# Reshaping an antibody interface against CD44

The starting design was an antibody Fv that sat across a short helix and the neighboring loops of the CD44 antigen, a hyaluronan receptor. Structure-based predictions, rather than measurements, supplied every structure and binding effect described here.

Target sequence: MTGSMVTDKRLKDLNITCRYGGVFHVEKNGRYSISRTEAADLCKAFNSTLPTMAQMEKALSIGFETCRYGFIEGHVVIPRIHPNSICAANNTGVYILTSNTSQYDTYCFNASAPPEEDCTSVTQLPNAFEGPITIMT

Starting design: VH: QVQLQESGPGLVAPSQSLSITCTVSGFSLTDYEVNWVRQPPGKGLEWLGMIWSDGDTYYNSALKSRLSISKDNSKSQVFLKMNSLHTDDTARYYCARIGGAGTAYWGQGTTLTVSS VL: DIVLTQSPASLSASVGETVTITCRASGNVKKFLAWYQQKQGKSPQLLVYYANLLGDGVPSRFSGSGSGTQYSLKINSLQPEDFGSYYCQHDYAYRYTFGGGTKLEIK

The predicted pose of the binder on its target:
Amino acid sequence: MTGSMVTDKRLKDLNITCRYGGVFHVEKNGRYSISRTEAADLCKAFNSTLPTMAQMEKALSIGFETCRYGFIEGHVVIPRIHPNSICAANNTGVYILTSNTSQYDTYCFNASAPPEEDCTSVTQLPNAFEGPITIMT
Amino acid sequence: QVQLQESGPGLVAPSQSLSITCTVSGFSLTDYEVNWVRQPPGKGLEWLGMIWSDGDTYYNSALKSRLSISKDNSKSQVFLKMNSLHTDDTARYYCARIGGAGTAYWGQGTTLTVSS
Amino acid sequence: DIVLTQSPASLSASVGETVTITCRASGNVKKFLAWYQQKQGKSPQLLVYYANLLGDGVPSRFSGSGSGTQYSLKINSLQPEDFGSYYCQHDYAYRYTFGGGTKLEIK
């Protein structure tokens, strides 16, 4: 059967955060569902790359935190400011996950973004994937 | 488990250069920043500068023309160099992993005396 | 560089008293303000980060507060081990500076 993937919200729904120094979080279909190789392609669709550790640390230093594991270049991390028992077991800073063979979310870096917090909507991005994409903010 | 240890010359003449090495263990320099901080005898803490995990450096503006921070990731070493030493540069020099998070790690510091 | 101005420069208090130390920043540090304690002959130790979050293992008698350019450290029910020097430090956006310090002497 060679039919296209019909729109499946769970496969194509992307949730993104505000950008902090160009760094933002991307979640696919409301769950951990991104592989390491797919993460780079996802960021490319946002004219972005996987963040370096230094870019993530700089984003943390201006207020970026999440409660979700996601890829960066070379690691799976969570940026944490406030300790929370259900977010990296109360760890703070850019917490590095030591076992990383599973699927996660991803982080992306857009070098063209404003230098601080940017919570404006993302309205126009190229569709780098087959089938429809919904971007939720 | 995270440790930082400074080593330096102890005594240096005025107008010469300082070189201090920070050796780290328990973390990778490709993942974390390192800061340099000094404290003259009986005085407060003064931030000198830092090197980020990607090698970017930032310096205290008042000292920038005399400072250089570099690292060797494979040796787990961070280097502080300071040119044109004055007697006012007499201080305890620390390396530290600090910033934004609920833990901070400091070396014991090494004393530099600038005297003829 | 952002300048941090601490007050008072020195302070004497008795065991059991409550003291407050203040730190004013020359620009908005957006709560990226830490407090350190330094005992004589020792390395600084983190007390508070992000204006009001306690560092690991720090007793609850320490508390921080503030936003923007005005921050404070409060020490409830002083203990003999609390004497020493206290420094504020900002770590907003790649630039770090320390305040001038406050020497706390226990009577």

Numbering is sequential along each chain, not by antibody convention. The heavy-chain CDR-H2 loop faced Ala54, Glu57 and Lys58 on the target helix, while CDR-H1 reached the target's His75 and Ile96 and CDR-H3 touched its Thr92. The light chain covered target residues Ser61 to Gly63, Ile81, His82 and Glu116. Each round was compared with the parent sequence, the best design up to that point.

## Along the target helix

Carrying heavy-chain S53H in round 1, the binder was predicted to bind far worse than the parent sequence. Ser53 had hydrogen-bonded to the target's Glu57 and Ala54 backbone. The variant had no reliable pose, so I can only infer that an imidazole ring was too bulky this close to the helix.

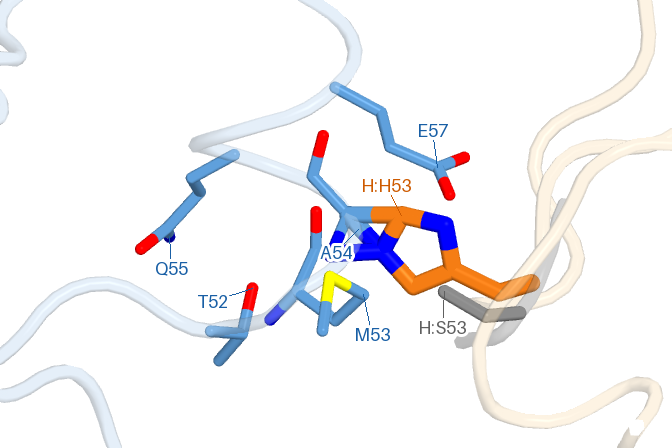
Heavy-chain S53H near target Ala54 and Glu57, with the old side chain gray, the new one orange and target residues blue. Each close-up shows one of several predicted models, with close polar atoms joined by dashes; the text goes by what most predictions agree on, which may be fewer bonds.

In round 2, light-chain Y94L within the binding region strongly disfavored predicted binding. Tyr94 had rested against the target's Lys58, and the leucine variant could not be placed with confidence. An aromatic face suits both lysine's hydrocarbon stem and its positive charge, which leucine probably could not match.

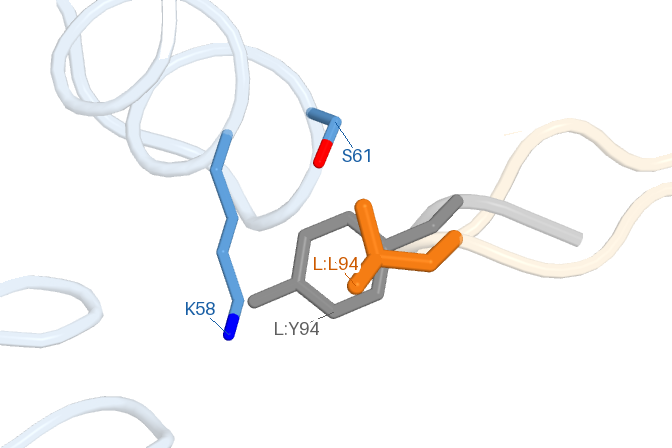
Light-chain Y94L beside target Lys58 and Ser61.

Computed affinity following heavy-chain E33P in round 3 turned out higher. Glu33 had held a negative charge near the target's Glu57, whereas proline only grazed that residue. Relief of the repulsion apparently outweighed the loss of contacts from light-chain Tyr49 and Leu53 to the target's Ile81. This variant became the parent sequence.

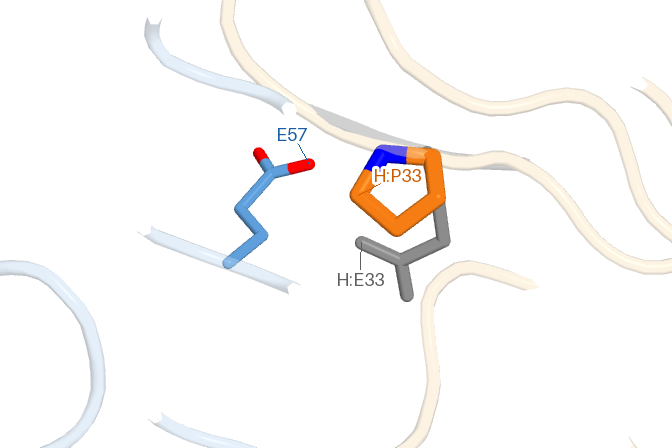
Heavy-chain E33P beside target Glu57.

## The surfaces flanking the helix

Round 4 combined heavy-chain D31F and D56G with light-chain F32W, giving a far weaker predicted hit than the parent sequence. Asp31 had contacted the target's His75 and Ile96, Asp56 had formed a salt bridge with its Lys58, and Phe32 had covered its Ser61, Ile62, Gly63 and Ile81. Glycine cannot keep that salt bridge, but without a dependable pose no single replacement could be blamed.

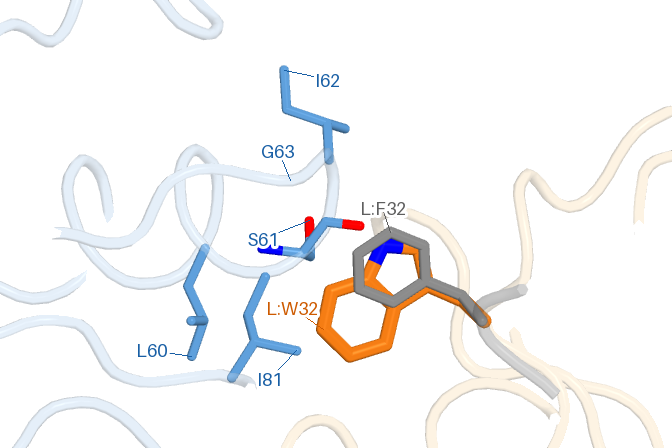
Light-chain F32W near target Ser61, Ile62 and Ile81.

In round 5, the modelled effect of heavy-chain D31L and A101V plus light-chain D91N was an improvement. Leu31 gave up aspartate's hydrogen bond to the target's His75 but nestled against Met53, His75 and Ile96, a largely nonpolar patch suited to leucine. Val101 extended alanine's contact with the target's Thr92 to Gly93. Asn91, like the aspartate before it, only brushed the target's Ser61, and light-chain Leu53 regained its contact with Ile81. The credit could not be divided, and all three replacements were carried forward.

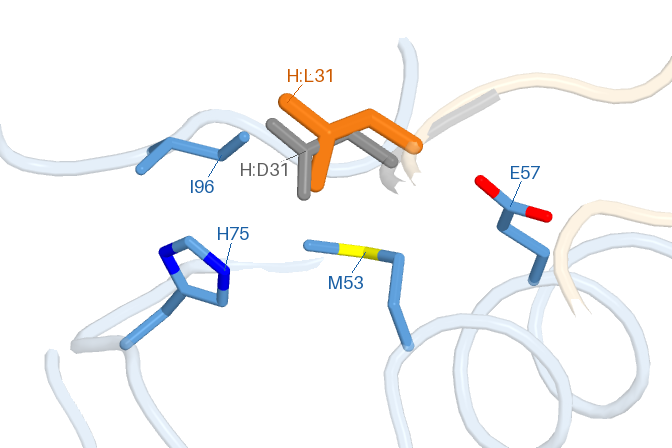
Heavy-chain D31L near target Met53, His75 and Ile96.

For the round 6 variant, heavy-chain D54W with V101L, predicted binding deteriorated sharply. Asp54 had lain against the target's Ala54 and paired with its Lys58, while Val101 sat on its Thr92 and Gly93. No trustworthy pose emerged. Both side chains grew and a charge disappeared, so crowding or lost attraction could have been responsible.

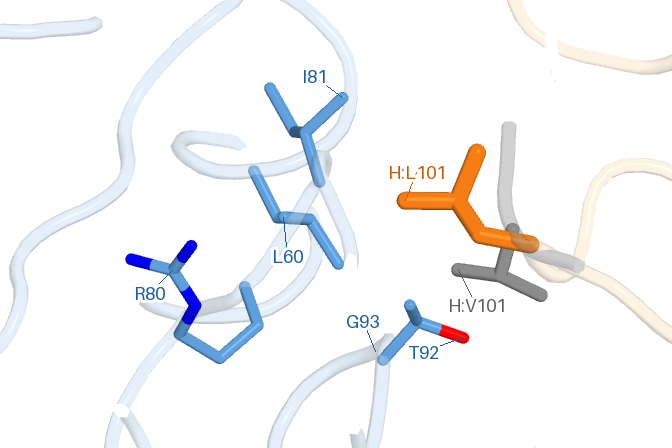
Heavy-chain V101L near target Ile81, Thr92 and Gly93.

## The target loops around Ile81 and Thr92

Carrying light-chain Y50F in round 7, the binder was expected to bind much like the parent sequence, which stayed in place. Phenylalanine kept tyrosine's packing against the target's Ile81 and His82, suggesting that the hydroxyl contributed little.

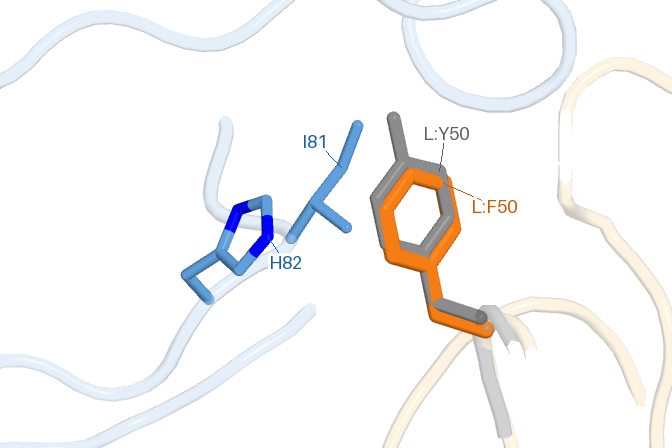
Light-chain Y50F beside target Ile81 and His82.

Light-chain Y50V, in round 8, had a neutral influence on predicted binding and was not kept. Valine still reached the target's Ile81 but not His82, and light-chain Leu53 slipped off Ile81. Heavy-chain Val101 traded Gly93 for Ile81 and took over the backbone hydrogen bond to Thr92 from its neighbor Gly102. That rearrangement may have compensated for the missing ring.

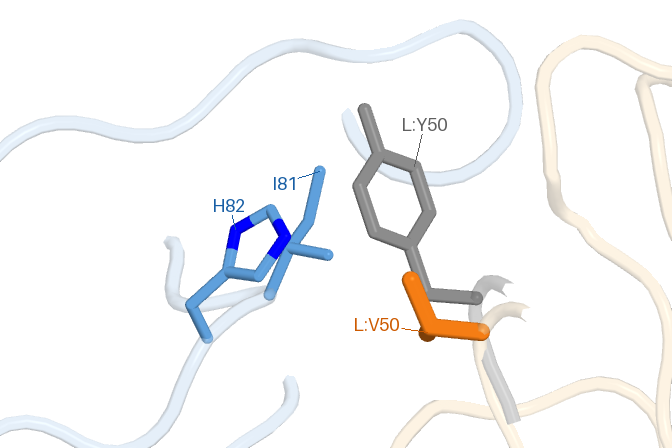
Light-chain Y50V beside target Ile81 and His82.

Modelled affinity following heavy-chain L31T and light-chain Y50I in round 9 turned out lower. Thr31 lost leucine's packing on the target's Met53, His75 and Ile96, merely skimming Met53 and Glu57. Ile50 contacted only Ile81, with the same surrounding shifts that valine had produced. Since those had been tolerated, the smaller, more polar residue at heavy-chain position 31 was the likelier cause, though it was not tested alone.

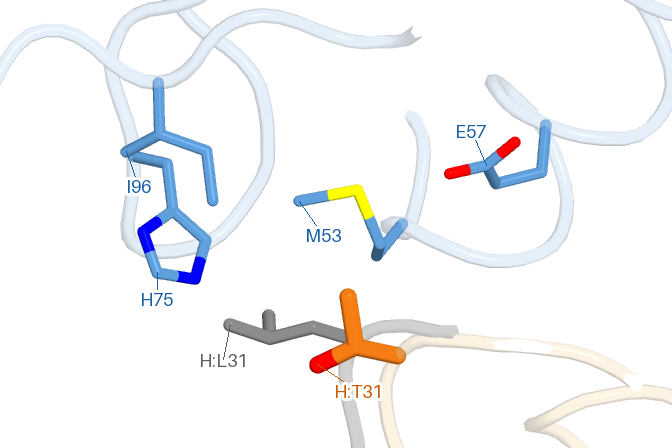
Heavy-chain L31T near target Met53, His75 and Ile96.

In round 10, the binder with heavy-chain V101T was a comparable predicted hit and did not displace the parent sequence. Threonine has nearly valine's shape and kept its contacts with the target's Thr92 and Gly93. Shape seemed to matter more here than strict hydrophobicity.

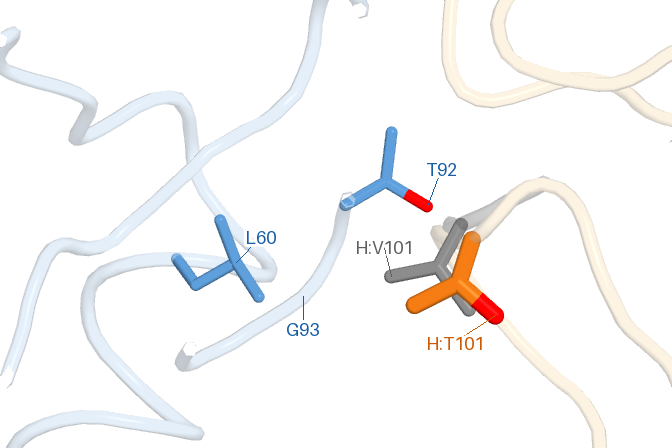
Heavy-chain V101T near target Thr92 and Gly93.

## The light-chain aromatics and heavy-chain loops

The computed effect of heavy-chain D54S and V101Q with light-chain F32Y in round 11 was a large reduction in binding. Serine removed the charge facing the target's Lys58, glutamine put a long polar chain where valine had met Thr92, and tyrosine added a hydroxyl to the ring covering Ser61 to Gly63. With no credible pose, their effects could not be separated.

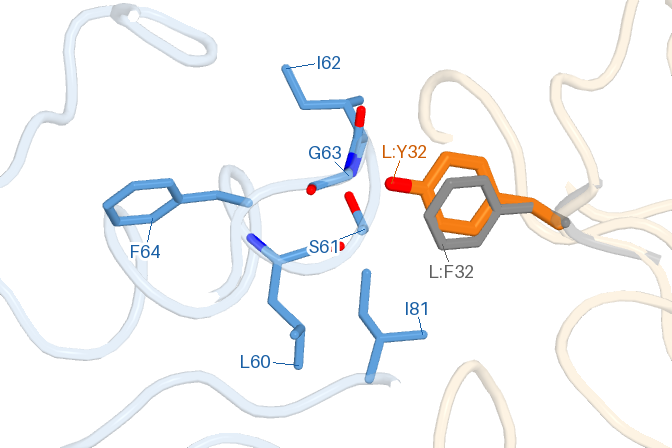
Light-chain F32Y laid onto the earlier design's pose, near target Ser61, Ile62 and Ile81.

For the round 12 variant, heavy-chain L31I with light-chain F32W and Y92V, predicted binding deteriorated. Ile31 kept the target's Met53 and Ile96 but lost His75. Trp32 traded Gly63 for Leu60 and hydrogen-bonded to the target's Ser61 backbone, so the larger ring could be accommodated. Val92 made no lasting contact, whereas tyrosine had packed against the target's Ile62 and Glu116 and hydrogen-bonded to the latter. That was the most conspicuous loss, though not a proven cause.

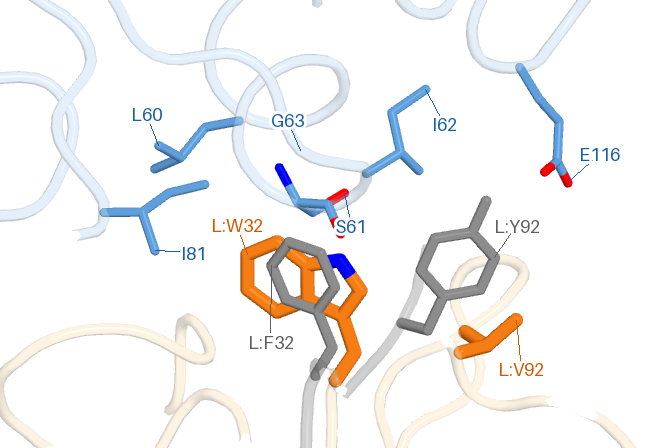
Light-chain F32W and Y92V near target Ser61, Ile62 and Glu116.

Carrying heavy-chain Y32F and D54Y plus light-chain Y49W in round 13, the binder was predicted to bind far worse. Tyr32 had only grazed the target's Glu57, Asp54 had paired with its Lys58, and Tyr49, in this parent's model, had hydrogen-bonded to its Ile81 backbone. The variant's placement was uncertain. As in rounds 6 and 11, Asp54 had been replaced, which made it a suspect without isolating it.

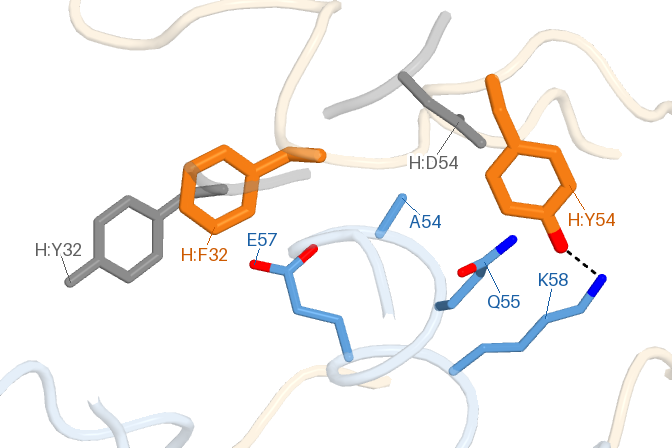
Heavy-chain D54Y and Y32F near target Ala54, Glu57 and Lys58.

In round 14, heavy-chain Y32G and S53Y strongly disfavored modelled binding. No convincing pose was found. Tyrosine probably crowded the spot where Ser53 had bonded to the target's Ala54 backbone. Tyr32 had made little contact, but glycine there may have loosened CDR-H1.

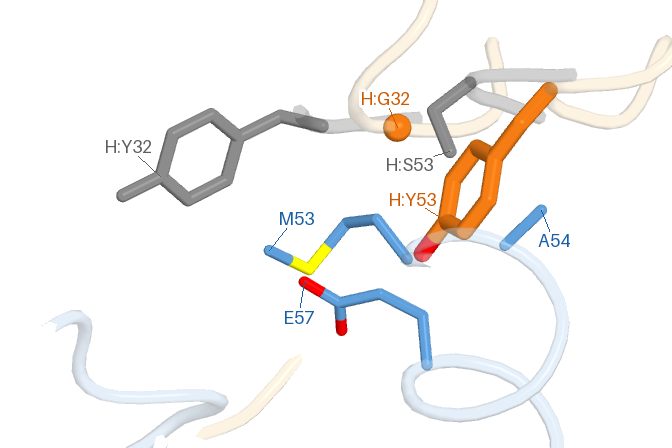
Heavy-chain S53Y and Y32G near target Met53, Ala54 and Glu57.

Predicted affinity following heavy-chain T30I and light-chain Y49D in round 15 turned out lower. Neither new residue held a contact, so Thr30's light touch on the target's Met53 and Tyr49's hydrogen bond to its Ile81 backbone both disappeared. Light-chain Leu53 moved from Ile81 to Pro83, and CDR-H3 shifted as in round 8. The Tyr49 bond had also vanished in round 3, so its loss did not clearly explain the result.

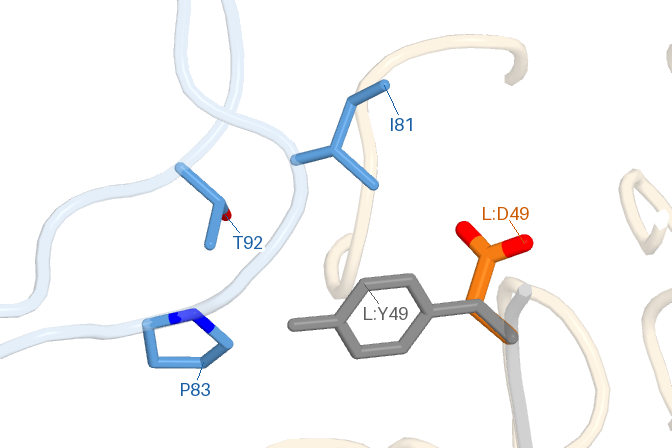
Light-chain Y49D near target Ile81 and Pro83.

## CDR-H2 and the target's Lys58

In round 16, the binder with heavy-chain W52F and G99N was a stronger predicted hit and became the parent sequence. Trp52 had lain on the target's Glu57 and Lys58, while the smaller Phe52 lay on Ala54 and Lys58. Asn99 lightly touched the target's Leu60, Thr92 and Gly93, where glycine had made no lasting contact. Heavy-chain Val101 left Gly93, gained Leu60 and Ile81, and took over Gly102's hydrogen bond to Thr92. Better overall seating may explain the gain, which came despite heavy-chain Asp54 losing its salt bridge to Lys58. Neither replacement was tested alone.

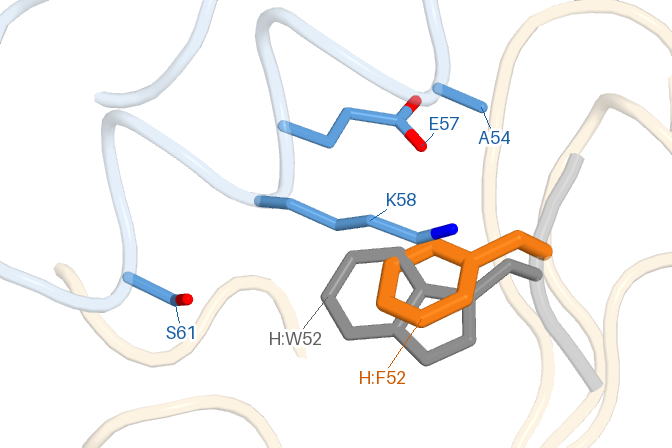
Heavy-chain W52F near target Ala54, Glu57 and Lys58.

The computed effect of heavy-chain S53K and Y58R in round 17 was a large reduction in binding. Ser53 had bonded to the target's Ala54 backbone, and Tyr58 had both packed against and hydrogen-bonded to its Lys58. The variant could not be docked reliably. Lysine may have been too long for the serine site, and arginine may have repelled Lys58.

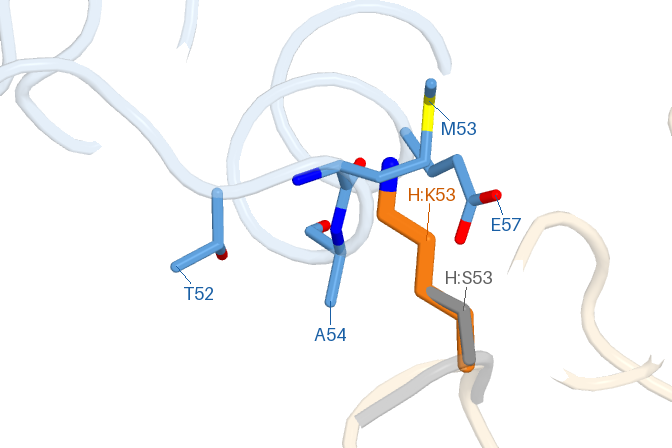
Heavy-chain S53K laid onto the earlier design's pose, near target Ala54 and Glu57.

## What this target wants from a binder

The best design came from round 16 and carried heavy-chain D31L, E33P, W52F, G99N and A101V with light-chain D91N. It was predicted to bind far better than the start, with a confidently modelled interface.

Final design: VH: QVQLQESGPGLVAPSQSLSITCTVSGFSLTLYPVNWVRQPPGKGLEWLGMIFSDGDTYYNSALKSRLSISKDNSKSQVFLKMNSLHTDDTARYYCARINGVGTAYWGQGTTLTVSS VL: DIVLTQSPASLSASVGETVTITCRASGNVKKFLAWYQQKQGKSPQLLVYYANLLGDGVPSRFSGSGSGTQYSLKINSLQPEDFGSYYCQHNYAYRYTFGGGTKLEIK

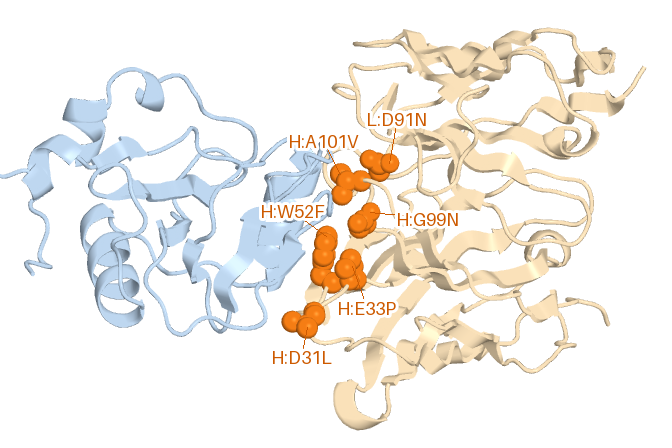
The final complex, with the target pale blue, the binder pale orange and side chains that differ from the start as orange spheres.

On the helix, the predictions favored surrounding the target's Lys58 with aromatic rings (heavy-chain Phe52 and Tyr58, light-chain Tyr94) and an acid (heavy-chain Asp56). They also favored a small hydrogen-bonding serine at heavy-chain 53 and keeping Asp54, although its salt bridge appeared dispensable.

Beside the helix, they favored leucine at heavy-chain 31 for the target's His75 and Ile96, and a compact branched residue at heavy-chain 101 for its Thr92. The best design kept light-chain Phe32 over the target's Ser61 to Gly63 and light-chain Tyr92 reaching its Ile62 and Glu116. Light-chain 50 was more forgiving, accepting tyrosine, phenylalanine or valine against Ile81.

The predictions argued against an acid at heavy-chain 33 facing the target's Glu57, bulk at heavy-chain 53, and leucine in place of light-chain Tyr94. Less certainly, since the evidence came from combined replacements, they also argued against long side chains at heavy-chain 101 and positive charge near the target's Lys58.